Interviewer: The target is the sulfur carrier subunit of molybdopterin synthase, from Gammaproteobacteria.

Target sequence: MINIKVLFFANFRELLGCSSMSVELKANADIGDLCDAIKEKGENWSALFSNVQSNVKTDLQSKLMIAVNQEMTTLEYSLKNGDEVAFFPPVTGG

Starting minibinder: SMALFVAAMMAINSLSPRKLRKALRDVEENGGEVDPEIMKIARKRTRENLEAEGMGEGYSDKEIDRMIKKALRTKRKFLEKHLAANQ

Folding the sequences together gives this model.
């Protein structure tokens, strides 16, 4: 099992009512698996990730950005124990 | 710190397309020296983003500039990974 520190910023922090949480996943889990685990926490959590799935093709349609250990990544990134994952919006969308 | 990185990333994402393209080019050239006008804008917006998150810990201009450059390199690396699919 691996432990991931998840951070939420801006309107995501406000919407969810928390700035961070710890998530335990199986070894070799990817960011998609992390998102699935977070979705199970409730409807507000699940709604947060709906746009990520719909914007896999381009980041211009995404209202959600994901960083791991201060690097931008995709849903297929394999997580390691102790990784920090941040979810945040583009401030002005471009 | 992740908070500083996110603040810087949101700041560079708020730049006009022309300014962002220039900053991305500059960070890879001339030893990573970015147009001072663009850095001034990005630094101001990074501080605004930090304050909005309640991160009252003081960051020097040097620390913020370093993180802005890191955010630019990170964004460039991410775009390069996906640019091959768009060529």
């Amino acid at each position: 099992m691996i432990n991931i520190k998840v951070l939420f910023f801006a309107n995501f922090r406000e919407l969810l009512g928390c700035s961070s949480m710890s998530v335990e996943l199986k070894a070799n889990a990817d960011i998609g698996d992390l998102c699935d685990a977070i979705k199970e926490k409730g409807e507000n959590w699940s709604a947060l990730f709906s746009n990520v799935q719909s914007n896999v093709k381009t980041d211009l349609q995404s209202k959600l950005m994901i960083a791991v250990n201060q690097e931008m990544t995709t849903l297929e990134y394999s997580l390691k124990n102790g990784d920090e994952v941040a979810f945040f919006p583009p401030v002005t969308g471009g | 710190s992740m908070a500083l990185f996110v603040a810087a990333m949101m700041a560079i994402n708020s730049l006009s397309p022309r300014k962002l393209r220039k900053a991305l080019r500059d960070v890879e050239e001339n030893g990573g020296e970015v147009d001072p006008e663009i850095m001034k804008i990005a630094r101001k917006r990074t501080r605004e983003n930090l304050e909005a998150e309640g991160m009252g810990e003081g960051y020097s201009d040097k620390e913020i500039d370093r993180m802005i450059k890191k955010a630019l390199r990170t964004k460039r690396k991410f775009l390069e990974k996906h640019l091959a699919a768009n060529q």

Where do they meet?

Designer: The binder's first helix lies across target strands bearing F9 and F88. Its third helix reaches target R13, and its fourth covers the target loop from Q70 to T74. All structures and binding effects here are computed, so they may be mistaken.

Interviewer: Start with F5I+E53R. Binder F5 rests on target Q70. Binder E53 touches target F9, hydrogen-bonds to the A10 backbone and forms a salt bridge with R13.

Designer: Predicted binding is reduced. I5 still meets Q70, but R53 puts a positive charge beside target R13. Repulsion is plausible, though either substitution could contribute.

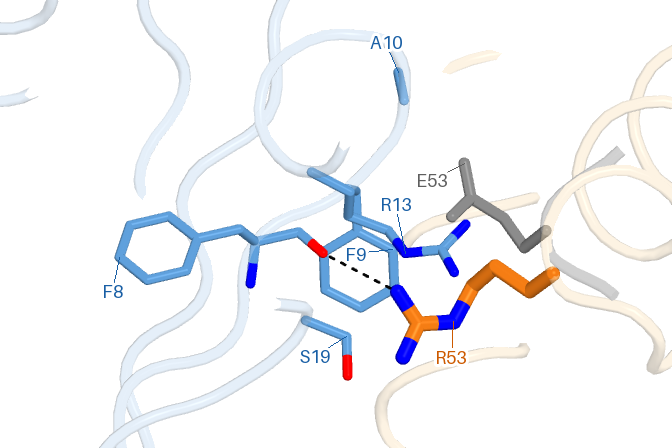
E53R near target F9, A10 and R13, with the old side chain gray, the new one orange and target residues blue. In every panel, a dashed line is a polar contact in that particular model; the description keeps to bonds found in a majority of the models.

Interviewer: What about A3P+F78I? Binder A3 touches target F9, and F78 spans target M72, T73 and T74.

Designer: Predicted binding is essentially unchanged, so the starting design stays. P3 keeps the F9 contact, while I78 reaches only M72. The ring's wider coverage seems dispensable in this pairing.

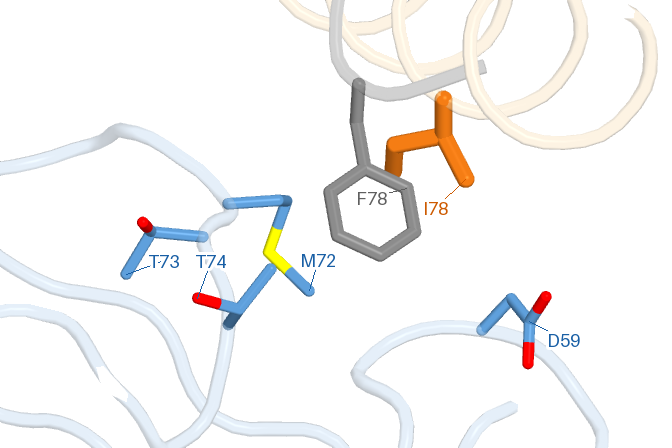
F78I beside target M72, T73 and T74.

Interviewer: F5V+K77H replaces the ring against target Q70 and the lysine paired with target E71.

Designer: It reduces predicted binding. V5 still touches Q70, but H77 makes no lasting contact. Histidine is shorter and mostly uncharged, so the lost salt bridge may be responsible.

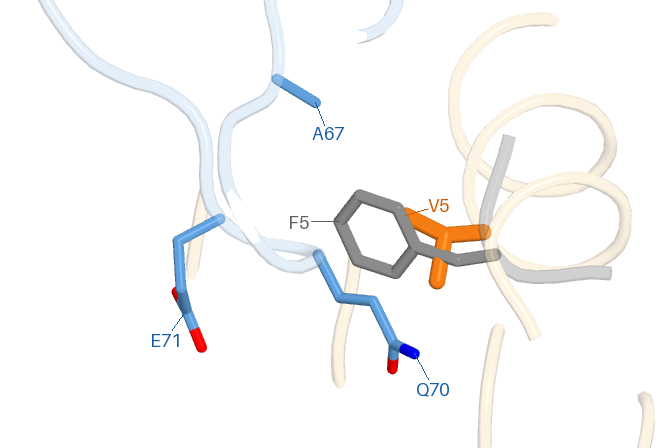
F5V near target Q70 and E71.

Interviewer: And V6I+M10V? Binder V6 sits on target F9 and F88, and M10 on target F88, P89 and V91.

Designer: Predicted binding is reduced. I6 adds target A86, while V10 trades P89 and V91 for T92. Valine may be too short here, and its branching suits helices less well than methionine does.

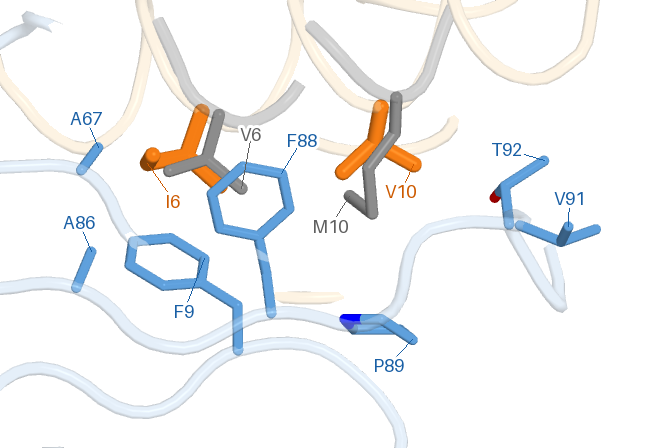
V6I+M10V among target F9, F88, P89 and V91.

Interviewer: Take M9L+E53L+T74I+F78L. Binder M9 contacts target M72 and F88, E53 pairs with target R13, and binder T74 and F78 cover the loop around target M72.

Designer: Predicted binding is sharply reduced, and no reliable bound arrangement emerges. Leucine cannot keep the salt bridge, but the blame can't be pinned on one substitution.

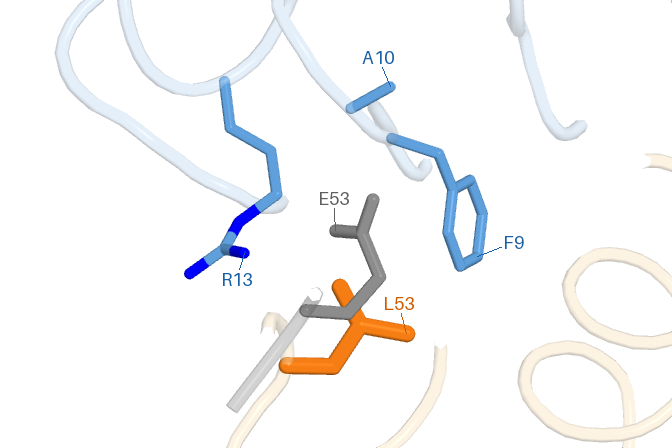
E53L with target F9, A10 and R13.

Interviewer: How about M67Q+T74A? Binder M67 grazes target Q70, and binder T74 leans on target E71 and M72.

Designer: Predicted binding is improved, making this the best design so far. Q67 hydrogen-bonds to Q70, while A74 largely withdraws from the target. The new bond or alanine's preference for helices could help, but their effects aren't separated.

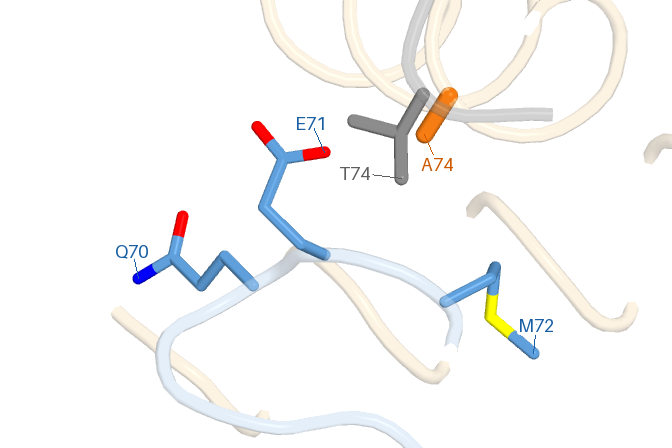
T74A beside target Q70, E71 and M72.

Interviewer: Building on that comes M2V+M10V+E53D+H82Y. Binder M2 nestles among target L7, F9, N69, Q70, E84 and A86. M10 covers target F88 and its neighbors, E53 pairs with target R13, and H82 skims target T74.

Designer: There is a large reduction in predicted binding, with no dependable pose. Three interface side chains shorten together, which probably costs too much reach, even though aspartate keeps the charge.

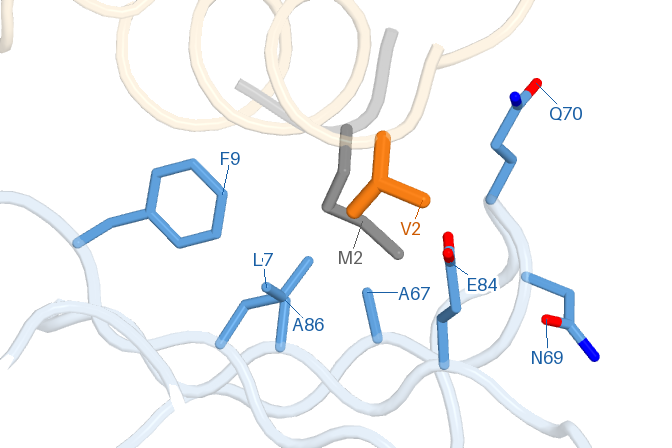
M2V among target L7, F9, Q70 and A86.

Interviewer: What does M9Y do alone? The methionine lies against target M72 and F88.

Designer: It improves predicted binding and is carried forward. Y9 keeps both partners, and binder N49 now touches target T92. The broad aromatic ring probably covers this hydrophobic patch more fully.

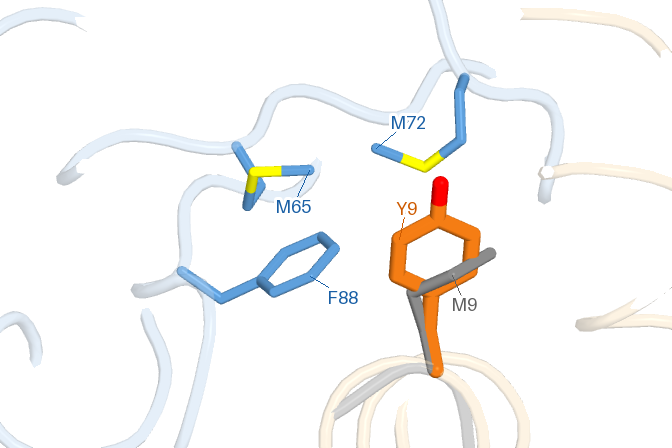
M9Y with target M65, M72 and F88.

Interviewer: Then V6Y+E53L, changing the valine on target F9 and F88 and the glutamate paired with target R13?

Designer: Predicted binding is greatly reduced, and the binder has no trustworthy placement. Tyrosine may crowd the space between the target's rings, while leucine again removes the charge pair.

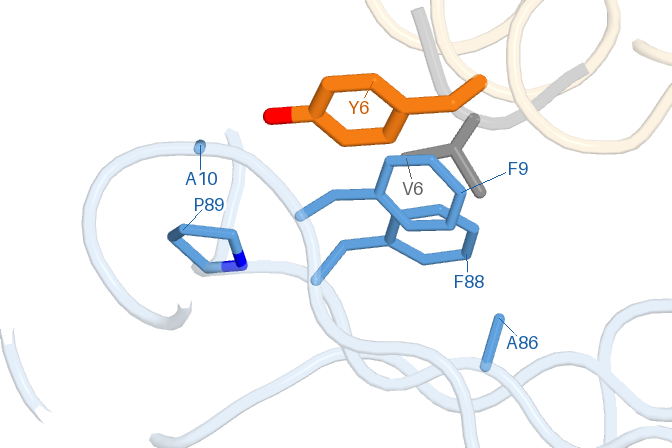
V6Y near target F9 and F88.

Interviewer: Y9E exchanges the ring on target M72 and F88 for an acid.

Designer: That reduces predicted binding. E9 touches the same residues, but binder M10 and N49 lose target T92, and binder K70 loses its hydrogen bond to target Q70. A charge likely suits this greasy surface poorly.

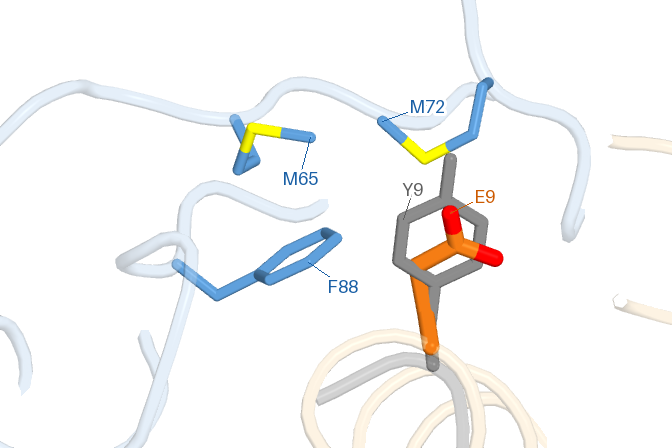
Y9E beside target M65, M72 and F88.

Interviewer: Consider F5W+N13G. Binder F5 now touches target Q70 and M72, and N13 hydrogen-bonds to the backbone of target P90.

Designer: Predicted binding is reduced. W5 reaches target A67 and F88 but leaves M72, and binder M2 loses target F9 and E84. Glycine gives up the hydrogen bond and may loosen the helix, so either substitution could be costly.

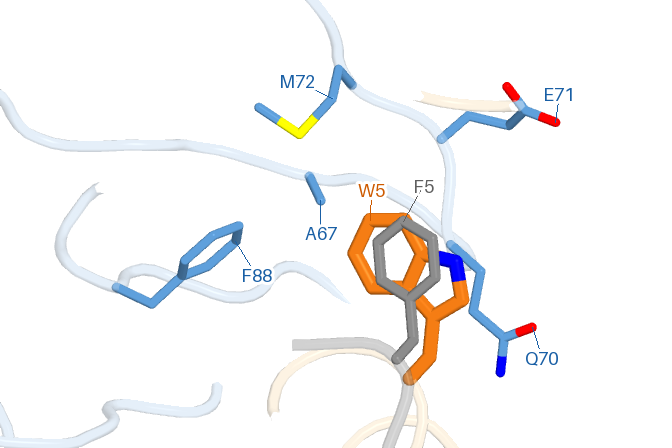
F5W among target A67, Q70, M72 and F88.

Interviewer: What of A3P+M10V+N13S+Q67I? Binder A3 meets target F9, M10 spans target F88, P89, V91 and T92, N13 bonds to target P90, and Q67 now only brushes target Q70.

Designer: The variant shows reduced predicted binding. P3 adds target L7 and I67 stays marginal, but V10 retains only F88 and S13 loses the hydrogen bond. The shorter side chains probably loosen the hold on that loop.

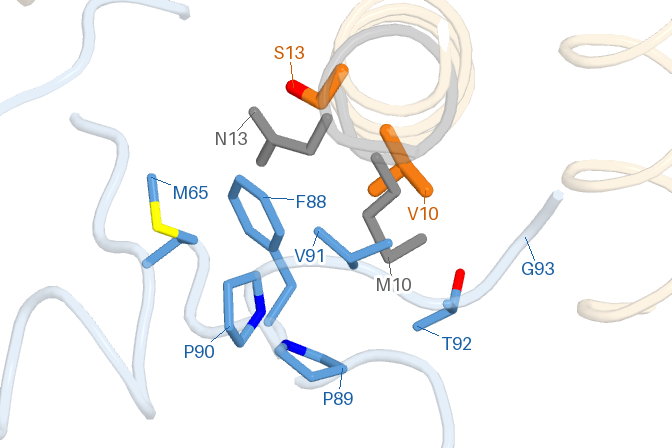
M10V+N13S near target F88, P89, P90, V91 and T92.

Interviewer: N13V+E53Q+A74K+H82F alters the binder's links to target P90 and R13. The old A74 grazes target Q70 and M72, and H82 rests on target T74.

Designer: Predicted binding is heavily reduced, despite a new salt bridge from K74 to target E71. Q53 hydrogen-bonds to R13 but loses the charge pairing and the A10 backbone bond. V13 touches P90 without bonding, and F82 leaves T74. Those losses apparently outweigh the gain.

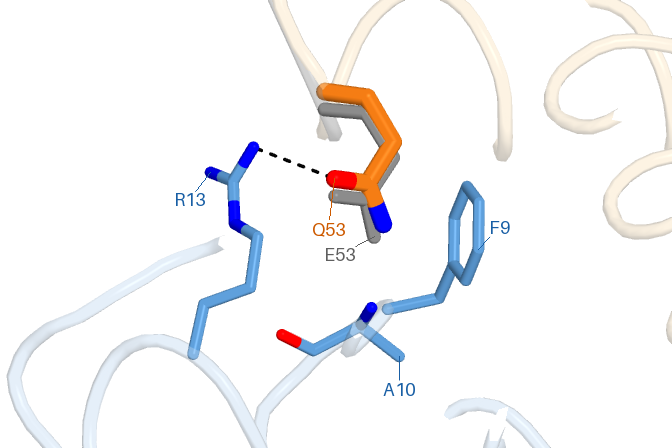
E53Q with target F9, A10 and R13.

Interviewer: And Y59F+A74V+E80K+A85L? Binder A74 just skims target Q70 and M72, and the other three have no persistent target contact.

Designer: Predicted binding is improved, and this becomes the best design so far. V74 settles against target E71 and M72, while the other three stay off the interface. Valine may fill a small gap, though the distant substitutions could matter too. In this model, target D59 also hydrogen-bonds to binder Y9 and forms a salt bridge with binder K75.

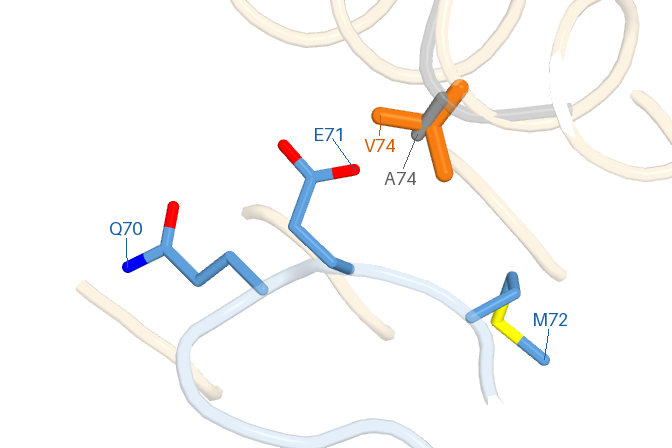
A74V beside target Q70, E71 and M72.

Interviewer: What happens with M10T, where methionine covers target F88, P89, V91 and T92?

Designer: Predicted binding is reduced. T10 swaps P89 for P90, and binder Y9, K75 and F78 all lose target D59. As with valine, a short, branched side chain seems a poor replacement, here without other substitutions to confuse matters.

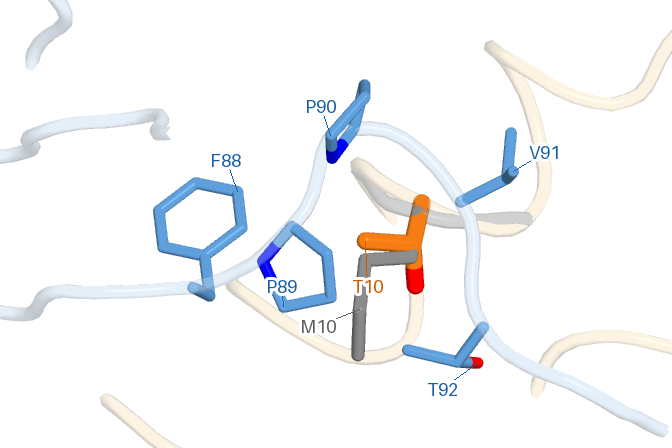
M10T near target F88, P89, P90, V91 and T92.

Interviewer: How does E53I fare? The glutamate contacts target F9, the A10 backbone and R13.

Designer: It reduces predicted binding. I53 touches F9 and R13 but makes neither polar bond, and binder A52 loses its backbone hydrogen bond to R13. Packing alone apparently cannot replace those interactions.

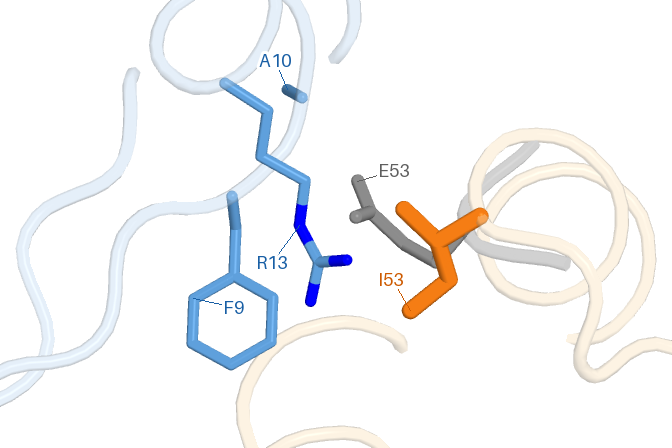
E53I beside target F9, A10 and R13.

Interviewer: Take A3G+V6E+E53W+L79R. Binder A3 and V6 touch target F9, V6 also meets target F88, E53 pairs with target R13, and L79 brushes target D59.

Designer: Predicted binding is severely reduced, leaving no credible pose. An acid facing aromatic rings, a lost salt bridge and a helix-loosening glycine are all possible causes.

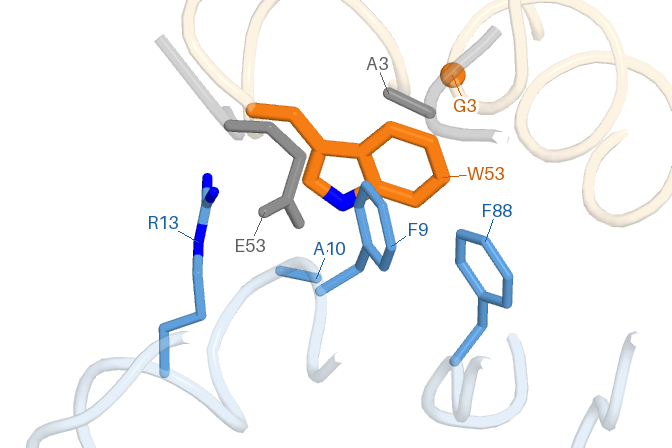
A3G+E53W near target F9, A10 and R13.

Interviewer: Which design is best overall?

Designer: The one carrying M9Y+Y59F+M67Q+T74V+E80K+A85L relative to the start. Its predicted binding is greatly improved, and its interface is modelled with confidence.

Its sequence is: SMALFVAAYMAINSLSPRKLRKALRDVEENGGEVDPEIMKIARKRTRENLEAEGMGEGFSDKEIDRQIKKALRVKRKFLKKHLALNQ

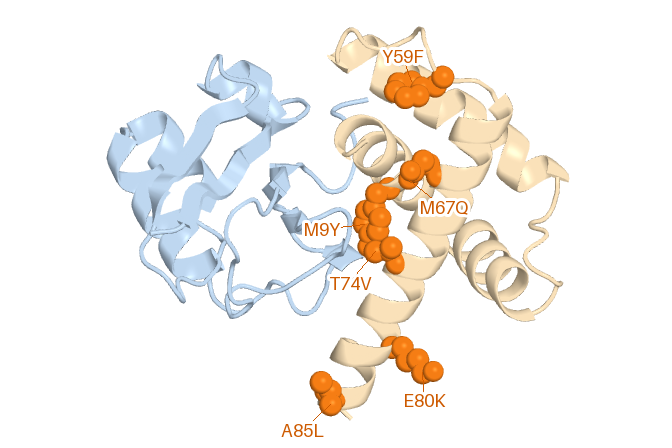
The whole final complex, with the target pale blue, the binder pale orange and side chains that differ from the start as orange spheres.

Interviewer: So what does this target want from a binder?

Designer: The predictions favor a hydrophobic first helix over target F9, M72 and F88. That means tyrosine at binder position 9 and methionine at 10, both supported by single substitutions. M2, F5 and a compact V6 also look worth keeping, although they change only alongside other residues.

Around that core, they favor polar partners, especially binder E53 for target R13 and the A10 backbone. With less direct evidence, they support binder N13 for the target P90 backbone, K77 for target E71 and a modest hydrophobic side chain at binder position 74.

They argue against acids on the hydrophobic patch, short branched residues at binder position 10, and replacing E53, since every variant that does so has reduced predicted binding.